# Side-chain changes in a nanobody against the Der KH-like domain

The starting design is a nanobody modelled on the KH-like domain of the *Helicobacter pylori* GTPase Der.

Target: KRIPTSLLNSVINQATQKHPLPSDGGKLVKVYYATQFATKPPQISLIMNRPKALHFSYKRYLINTLRKEFNFLGTPLILNAKDKK

Starting nanobody: QVQLVESGGGLVQAGGSLRLSCAVSGRTSDIILVGWFRQAPGKEREFVAGITWSGSNTYVADSAKGRFTISRDNAKNSVYLQMDSLKPEDTALYYCAALVPLSGSSASFVQTKWYWGQGTQVTVSS

Co-folded model of the target and the binder:
Amino acid sequence: KRIPTSLLNSVINQATQKHPLPSDGGKLVKVYYATQFATKPPQISLIMNRPKALHFSYKRYLINTLRKEFNFLGTPLILNAKDKK
Amino acid sequence: QVQLVESGGGLVQAGGSLRLSCAVSGRTSDIILVGWFRQAPGKEREFVAGITWSGSNTYVADSAKGRFTISRDNAKNSVYLQMDSLKPEDTALYYCAALVPLSGSSASFVQTKWYWGQGTQVTVSS
Repeated sequence: KRIPTSLLNSVINQATQKHPLPSDGGKLVKVYYATQFATKPPQISLIMNRPKALHFSYKRYLINTLRKEFNFLGTPLILNAKDKK
Repeated sequence: QVQLVESGGGLVQAGGSLRLSCAVSGRTSDIILVGWFRQAPGKEREFVAGITWSGSNTYVADSAKGRFTISRDNAKNSVYLQMDSLKPEDTALYYCAALVPLSGSSASFVQTKWYWGQGTQVTVSS
């Protein structure tokens, strides 16, 4: 199953508005883009300024949000973060 | 503000190879990612491959893994898509696009925009 990219980015944006990413040593942690590059299993990359600051608990929050919104319940969903630089 | 010009498309037999080039010009300092997309007639435009502007990270769609390679020449503002083992289903108009932030922001999610090239046709005959 492939999520439309605009909808994927909208859902990630809403999730980060509801629960902002924690700062990393006083520095803002930002998401610039989300892209799904695989479907078996679904794999999504976030482009971030500080990908190492995407800790397990926040990653799980995003995964759970995506599973609910897009009906991936019971499906493995891979989410990773990549540096914009 | 950002301009992209694709080249390298053409007619090739199945199993053959093509190398697409994307010349990127204009205000390039803010580019996050350059990607290749394709659109076959009657289908939606789909992501094929992408590379961060620094060149440090690449992304390749499942349909292209093992066959297509994206790269960037650090000395040039050019991005390349090497397409090997081409199949008739790879026939499409291939677009280069650059992802750019719209403004600086304190928000956790940054608003962004894609700038698009005009496309280059790839036709794979059996």

Numbering is sequential along each chain, and residues are the nanobody's unless marked as the target's. CDR3 pairs its backbone with target strand residue V31 and sets F109 against the neighbouring helix. CDR2 lies along the target's C-terminal K82 to K85, CDR1 touches target Y32 and I47, and framework D62 reaches target F37 to T39.

All structures and binding effects here are computed predictions, with no experimental measurements behind them. Each candidate is compared with the parent sequence, the best design so far.

## Candidate 1

Y59E + S106N increases predicted affinity and becomes the parent sequence. In CDR2, Y59 rested against target S45 and K82. Glutamate hydrogen-bonds to that serine, forms a salt bridge with the lysine and contacts target F37. Position 106 in CDR3 only grazes target L28 either way, so the new polar pairing is the likelier cause, though neither change is tested alone.

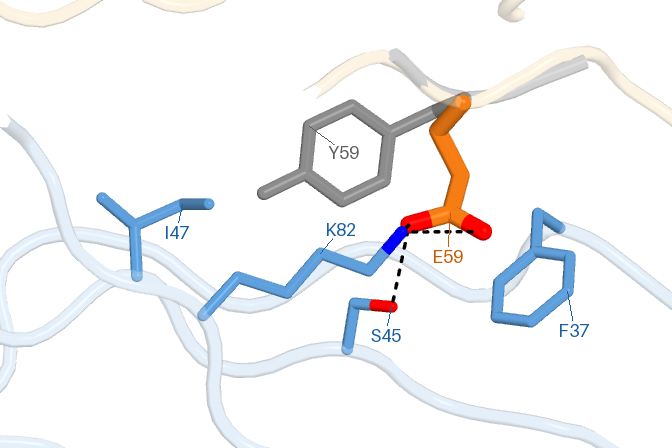
Y59E, with the old side chain in gray, the new one in orange and target F37, S45, I47 and K82 in blue. Only one of the repeated predictions is pictured each time, with dashes for its possible hydrogen bonds; some don't hold up in repeat predictions, and the text doesn't count them.

## Candidate 2

L99Y is expected to be a much weaker binder. The CDR3 leucine sits against target Y33, whereas tyrosine yields no reliable binding pose. A rigid, longer ring may not fit where the leucine does.

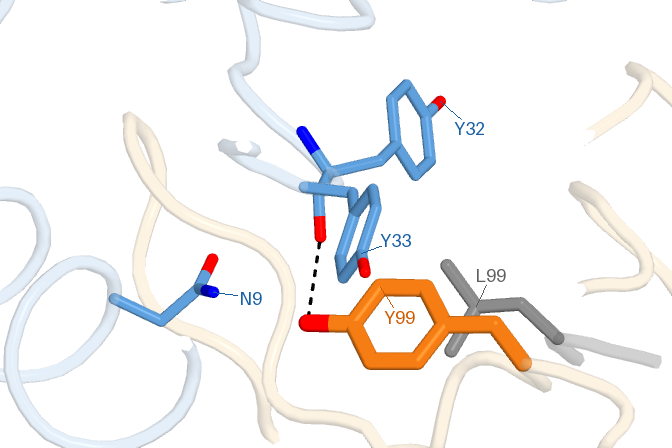
L99Y near target N9, Y32 and Y33.

## Candidate 3

With V110Y, predicted affinity decreases sharply. V110 in CDR3 lies against target K30 and Y32 while its backbone pairs with target V31. The tyrosine version cannot be placed confidently, perhaps because extra bulk disturbs that pairing.

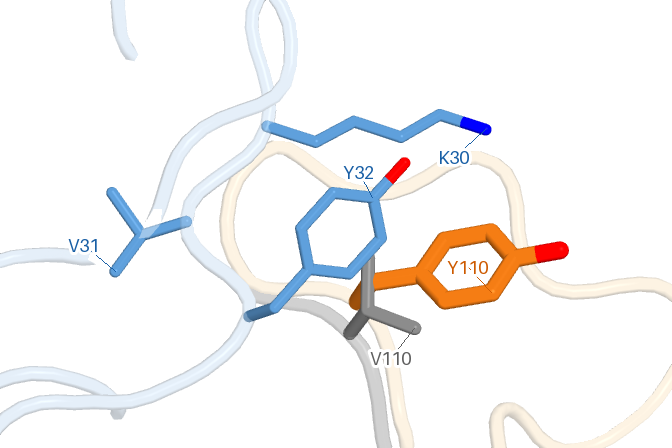
V110Y beside target K30, V31 and Y32.

## Candidate 4

S105A + S108A is predicted to impair binding. In CDR3, position 105 loses its backbone hydrogen bond to target K30. A108 still pairs with target V31, but gives up serine's contacts with target T16 and L21, including a hydrogen bond to the L21 backbone. Losing that hydroxyl plausibly contributes.

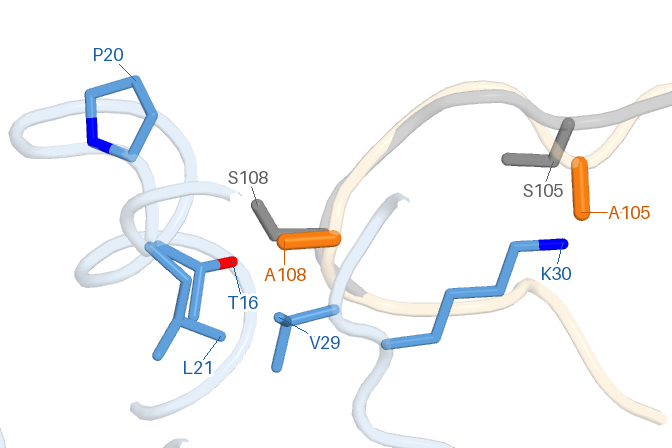
S105A + S108A among target T16, P20, L21, V29 and K30.

## Candidate 5

S54W + V110W scores far below the parent sequence. S54 in CDR2 had touched target K85 and hydrogen-bonded to its backbone, and no dependable pose remains with the tryptophans. Either could be responsible, but the result echoes V110Y and suggests little room at 110.

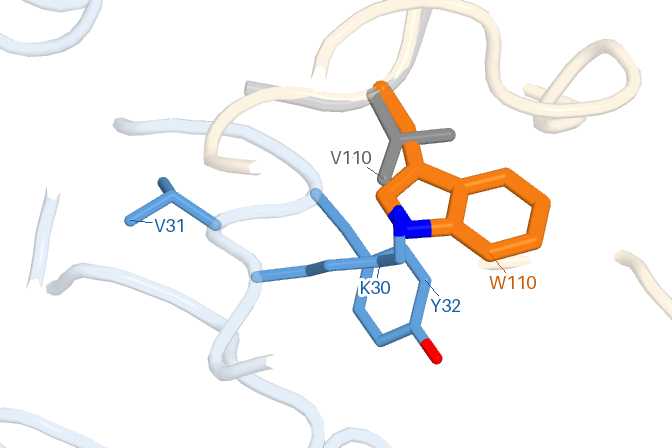
V110W next to target K30, V31 and Y32.

## Candidate 6

E59Y + S108Y is expected to hurt binding. Y59 contacts target S45, I47 and K82, but without glutamate's hydrogen bond and salt bridge. Y108 reaches target P20 and L28 while losing target T16 and the hydrogen bond to the target L21 backbone. Both swaps trade polar pairing for ring packing, and their costs cannot be separated.

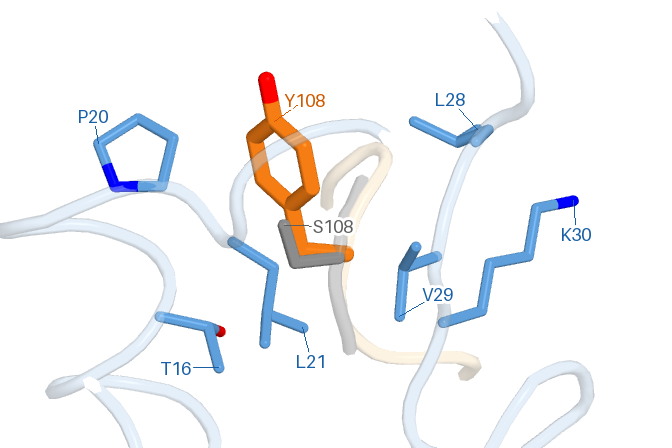
S108Y with target T16, P20, L21, L28, V29 and K30.

## Candidate 7

E59D leaves predicted affinity essentially unchanged, so the parent sequence stays. Aspartate keeps the contact with target F37, the hydrogen bond to target S45 and the salt bridge with target K82. A shorter acid apparently reaches the same partners.

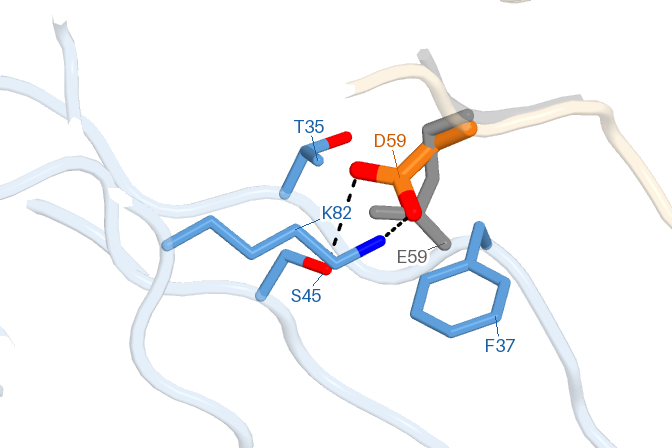
E59D facing target T35, F37, S45 and K82.

## Candidate 8

E59L + S105K is predicted to improve binding, and both changes are carried forward. Leucine gives up the salt bridge and hydrogen bond and simply leans on target K82. K105 has no lasting target contact, losing the backbone bond to target K30.

The visible gain is elsewhere: N106 now hydrogen-bonds to target N13 and T16 on the helix. CDR3 may have settled differently, though neither change can be credited alone. An acid at 59 is evidently not essential.

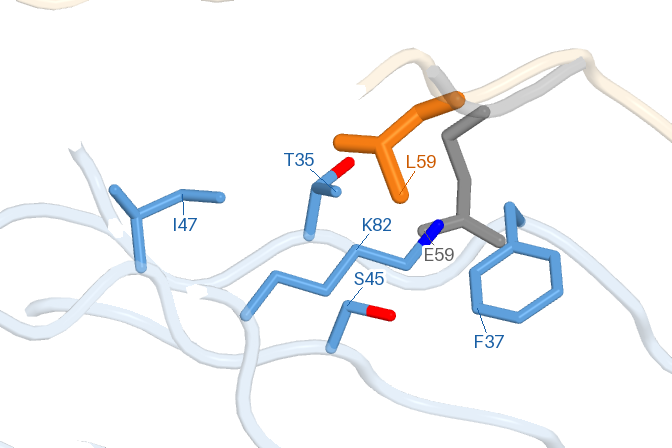
E59L amid target T35, F37, S45, I47 and K82.

## Candidate 9

S56P is expected to be a stronger binder and becomes the parent sequence. Serine hydrogen-bonded to the backbone of target K85, which proline only brushes, while L59 gains contact with target I47. Proline restricts the backbone, so it may hold CDR2 in a favorable shape that outweighs the lost bond.

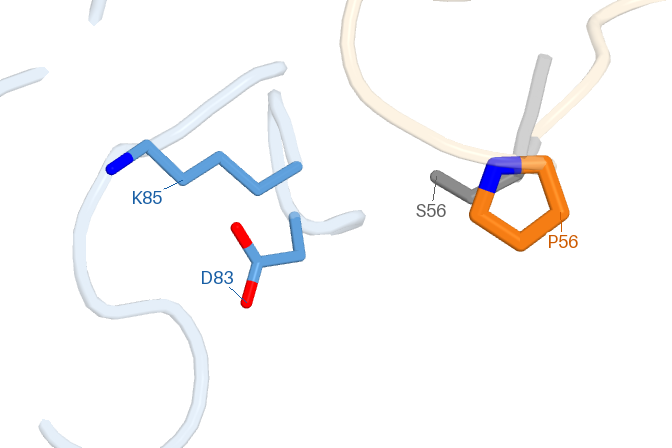
S56P near target D83 and K85.

## Candidate 10

Predicted affinity drops steeply with T52S + G55P. In CDR2, T52 rested on target K84, while G55 scarcely met target K84 and K85. The candidate has no trustworthy pose. Glycine may allow a turn that proline cannot make, although threonine's lost methyl could also matter.

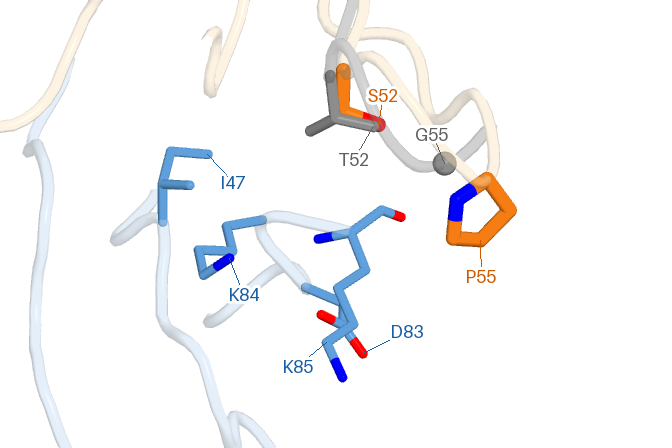
T52S + G55P by target I47, D83, K84 and K85.

## Candidate 11

T58W + N106H scores below the parent sequence. In CDR2, position 58 loses a backbone hydrogen bond to target K82. H106 lies against target L28, abandoning asparagine's hydrogen bonds to target N13 and T16 and its contact with target Q17. Either loss could explain the decline.

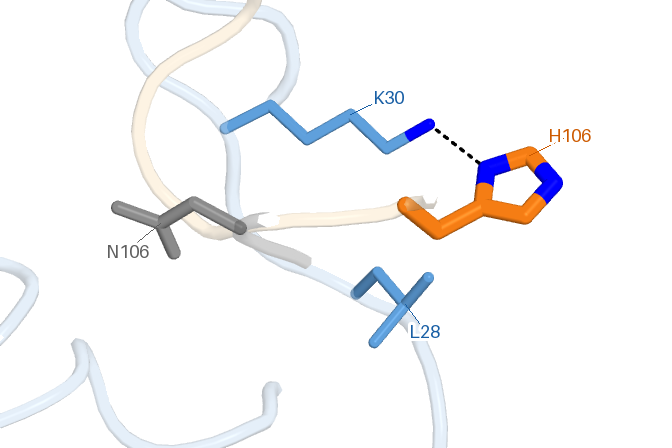
N106H near target L28 and K30, with the old binder laid onto the new pose.

## Candidate 12

G55E + F109L is predicted to impair binding severely. F109 had nestled among target N9, I12, N13 and V31, and now no convincing pose emerges. Leucine may underfill that site between helix and strand, but the CDR2 glycine is also gone, so the cause is uncertain.

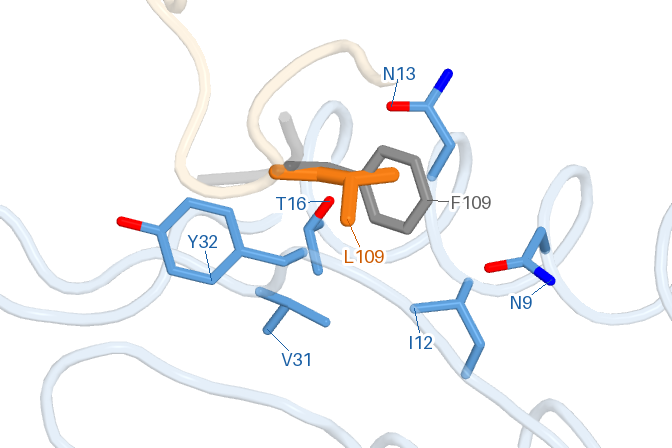
F109L among target N9, I12, N13, T16, V31 and Y32.

## Candidate 13

P56N + L99V is expected to hurt considerably. N56 contacts target K85, but V99 no longer holds target Y33, and L59 leaves target I47. New contacts, E46 with target R2 and W114 with target T5, suggest a shifted pose. Valine may be too short, and removing the helpful proline probably adds to the cost.

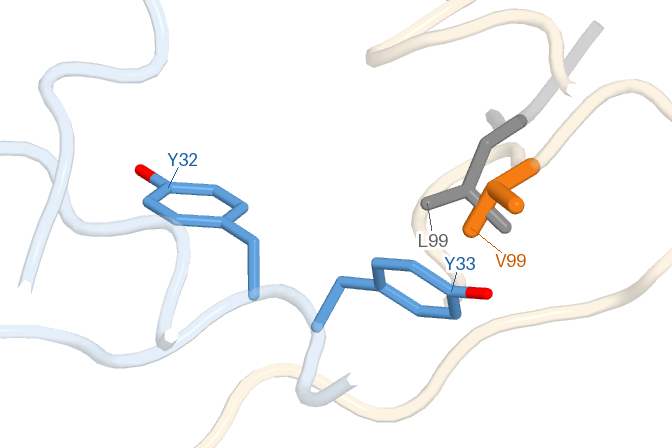
L99V beside target Y32 and Y33.

## Candidate 14

T52R + F109Y decreases predicted affinity by a large margin. R52 hydrogen-bonds to the target D83 backbone, and Y109 to target N9, while keeping most of phenylalanine's packing. However, N57 and T58 lose their hydrogen bonds to target D83 and K82, and L33 leaves target Y33. A long cation beside target K84 and K85 may unsettle CDR2, though the added hydroxyl could also be unwelcome.

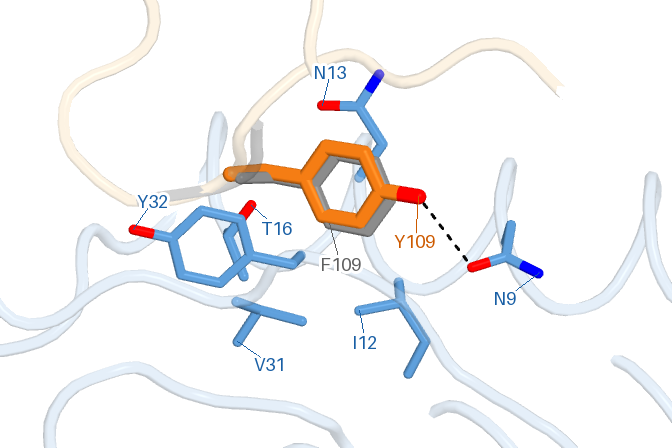
F109Y against target N9, I12, N13, T16, V31 and Y32.

## Candidate 15

T52L + A107G is expected to be a weaker binder. Leucine keeps target K84 and adds target I47, and G107 in CDR3 gains a backbone hydrogen bond to target K30. Yet L33 leaves target Y33, T58 loses its bond to target K82, and N106 its bond to the target N13 backbone. The local gains seem to come at their neighbours' expense.

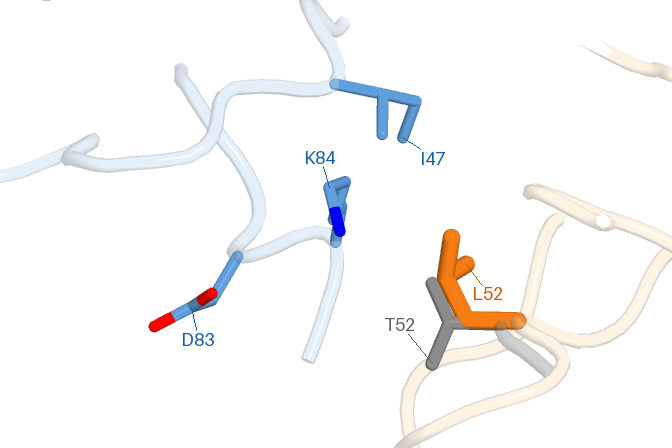
T52L near target I47, D83 and K84.

## Candidate 16

I32V + N106G scores below the parent sequence. The shorter CDR1 side chain keeps target Y32 but loses target K84. Glycine has no amide side chain to bond with target N13 and T16, and only skims target L28. As with N106H, losing the helix contacts is a plausible but unisolated cause.

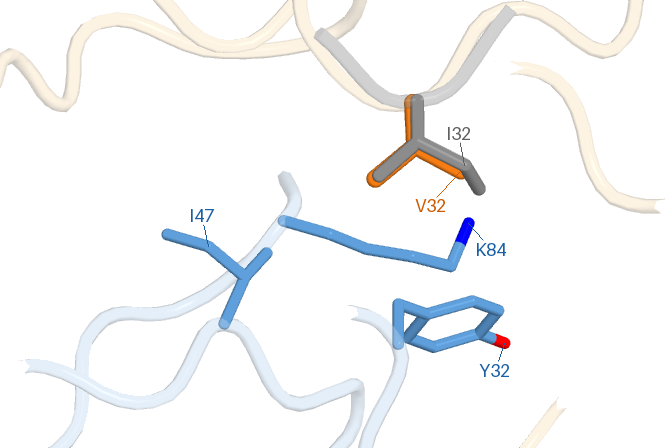
I32V with target Y32, I47 and K84.

## Candidate 17

S108Q is predicted to impair binding. Glutamine keeps the hydrogen bond to the target L21 backbone and adds one to target V29, but loses target T16. L33, L59 and N106 also shed contacts. The longer side chain probably nudges the interface out of position despite bonding well locally.

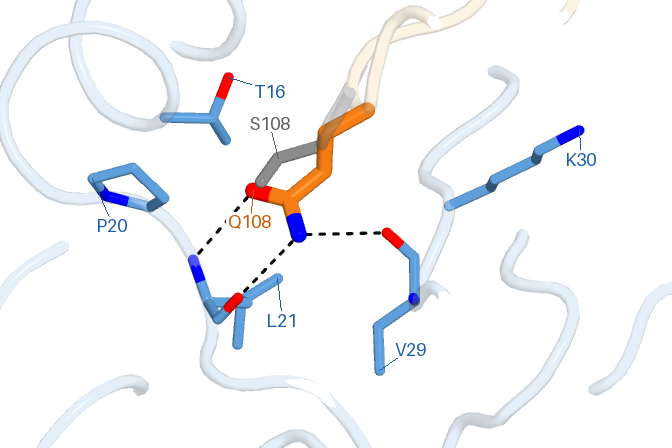
S108Q among target T16, P20, L21, V29 and K30.

## The best design

Candidate 9 is the best overall, carrying S56P + Y59L + S105K + S106N relative to the start. Its predicted affinity is much higher, and its interface is modelled with confidence.

Final sequence: QVQLVESGGGLVQAGGSLRLSCAVSGRTSDIILVGWFRQAPGKEREFVAGITWSGPNTLVADSAKGRFTISRDNAKNSVYLQMDSLKPEDTALYYCAALVPLSGKNASFVQTKWYWGQGTQVTVSS

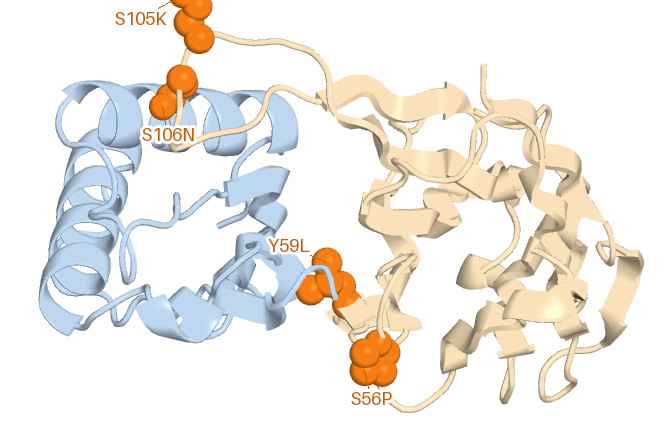
The final complex, with the target in pale blue, the binder in pale orange and side chains that differ from the start as orange spheres.

## What this target wants

The predictions favor a CDR3 that pairs with target V31 through the backbones of 108 and 110. Small, polar serine suits 108, and compact valine suits 110, where aromatics fare badly. Leucine at 99 meets target Y33 better than tyrosine appears to, and valine falls short of it. Phenylalanine at 109 and asparagine at 106 engage the helix, although their replacements were only tested alongside other changes.

In CDR2, the predictions favor proline at 56 and keeping the hydrogen bonds from N57 and T58 to target D83 and K82. Position 59 accepts either acid or leucine, which in the best design lies against target T35, I47 and K82. T52 and G55 look worth retaining, again on evidence from paired changes.

Avoid adding bulk or hydrogen bonds at the cost of existing contacts: several candidates gain a local interaction and still lose predicted affinity overall.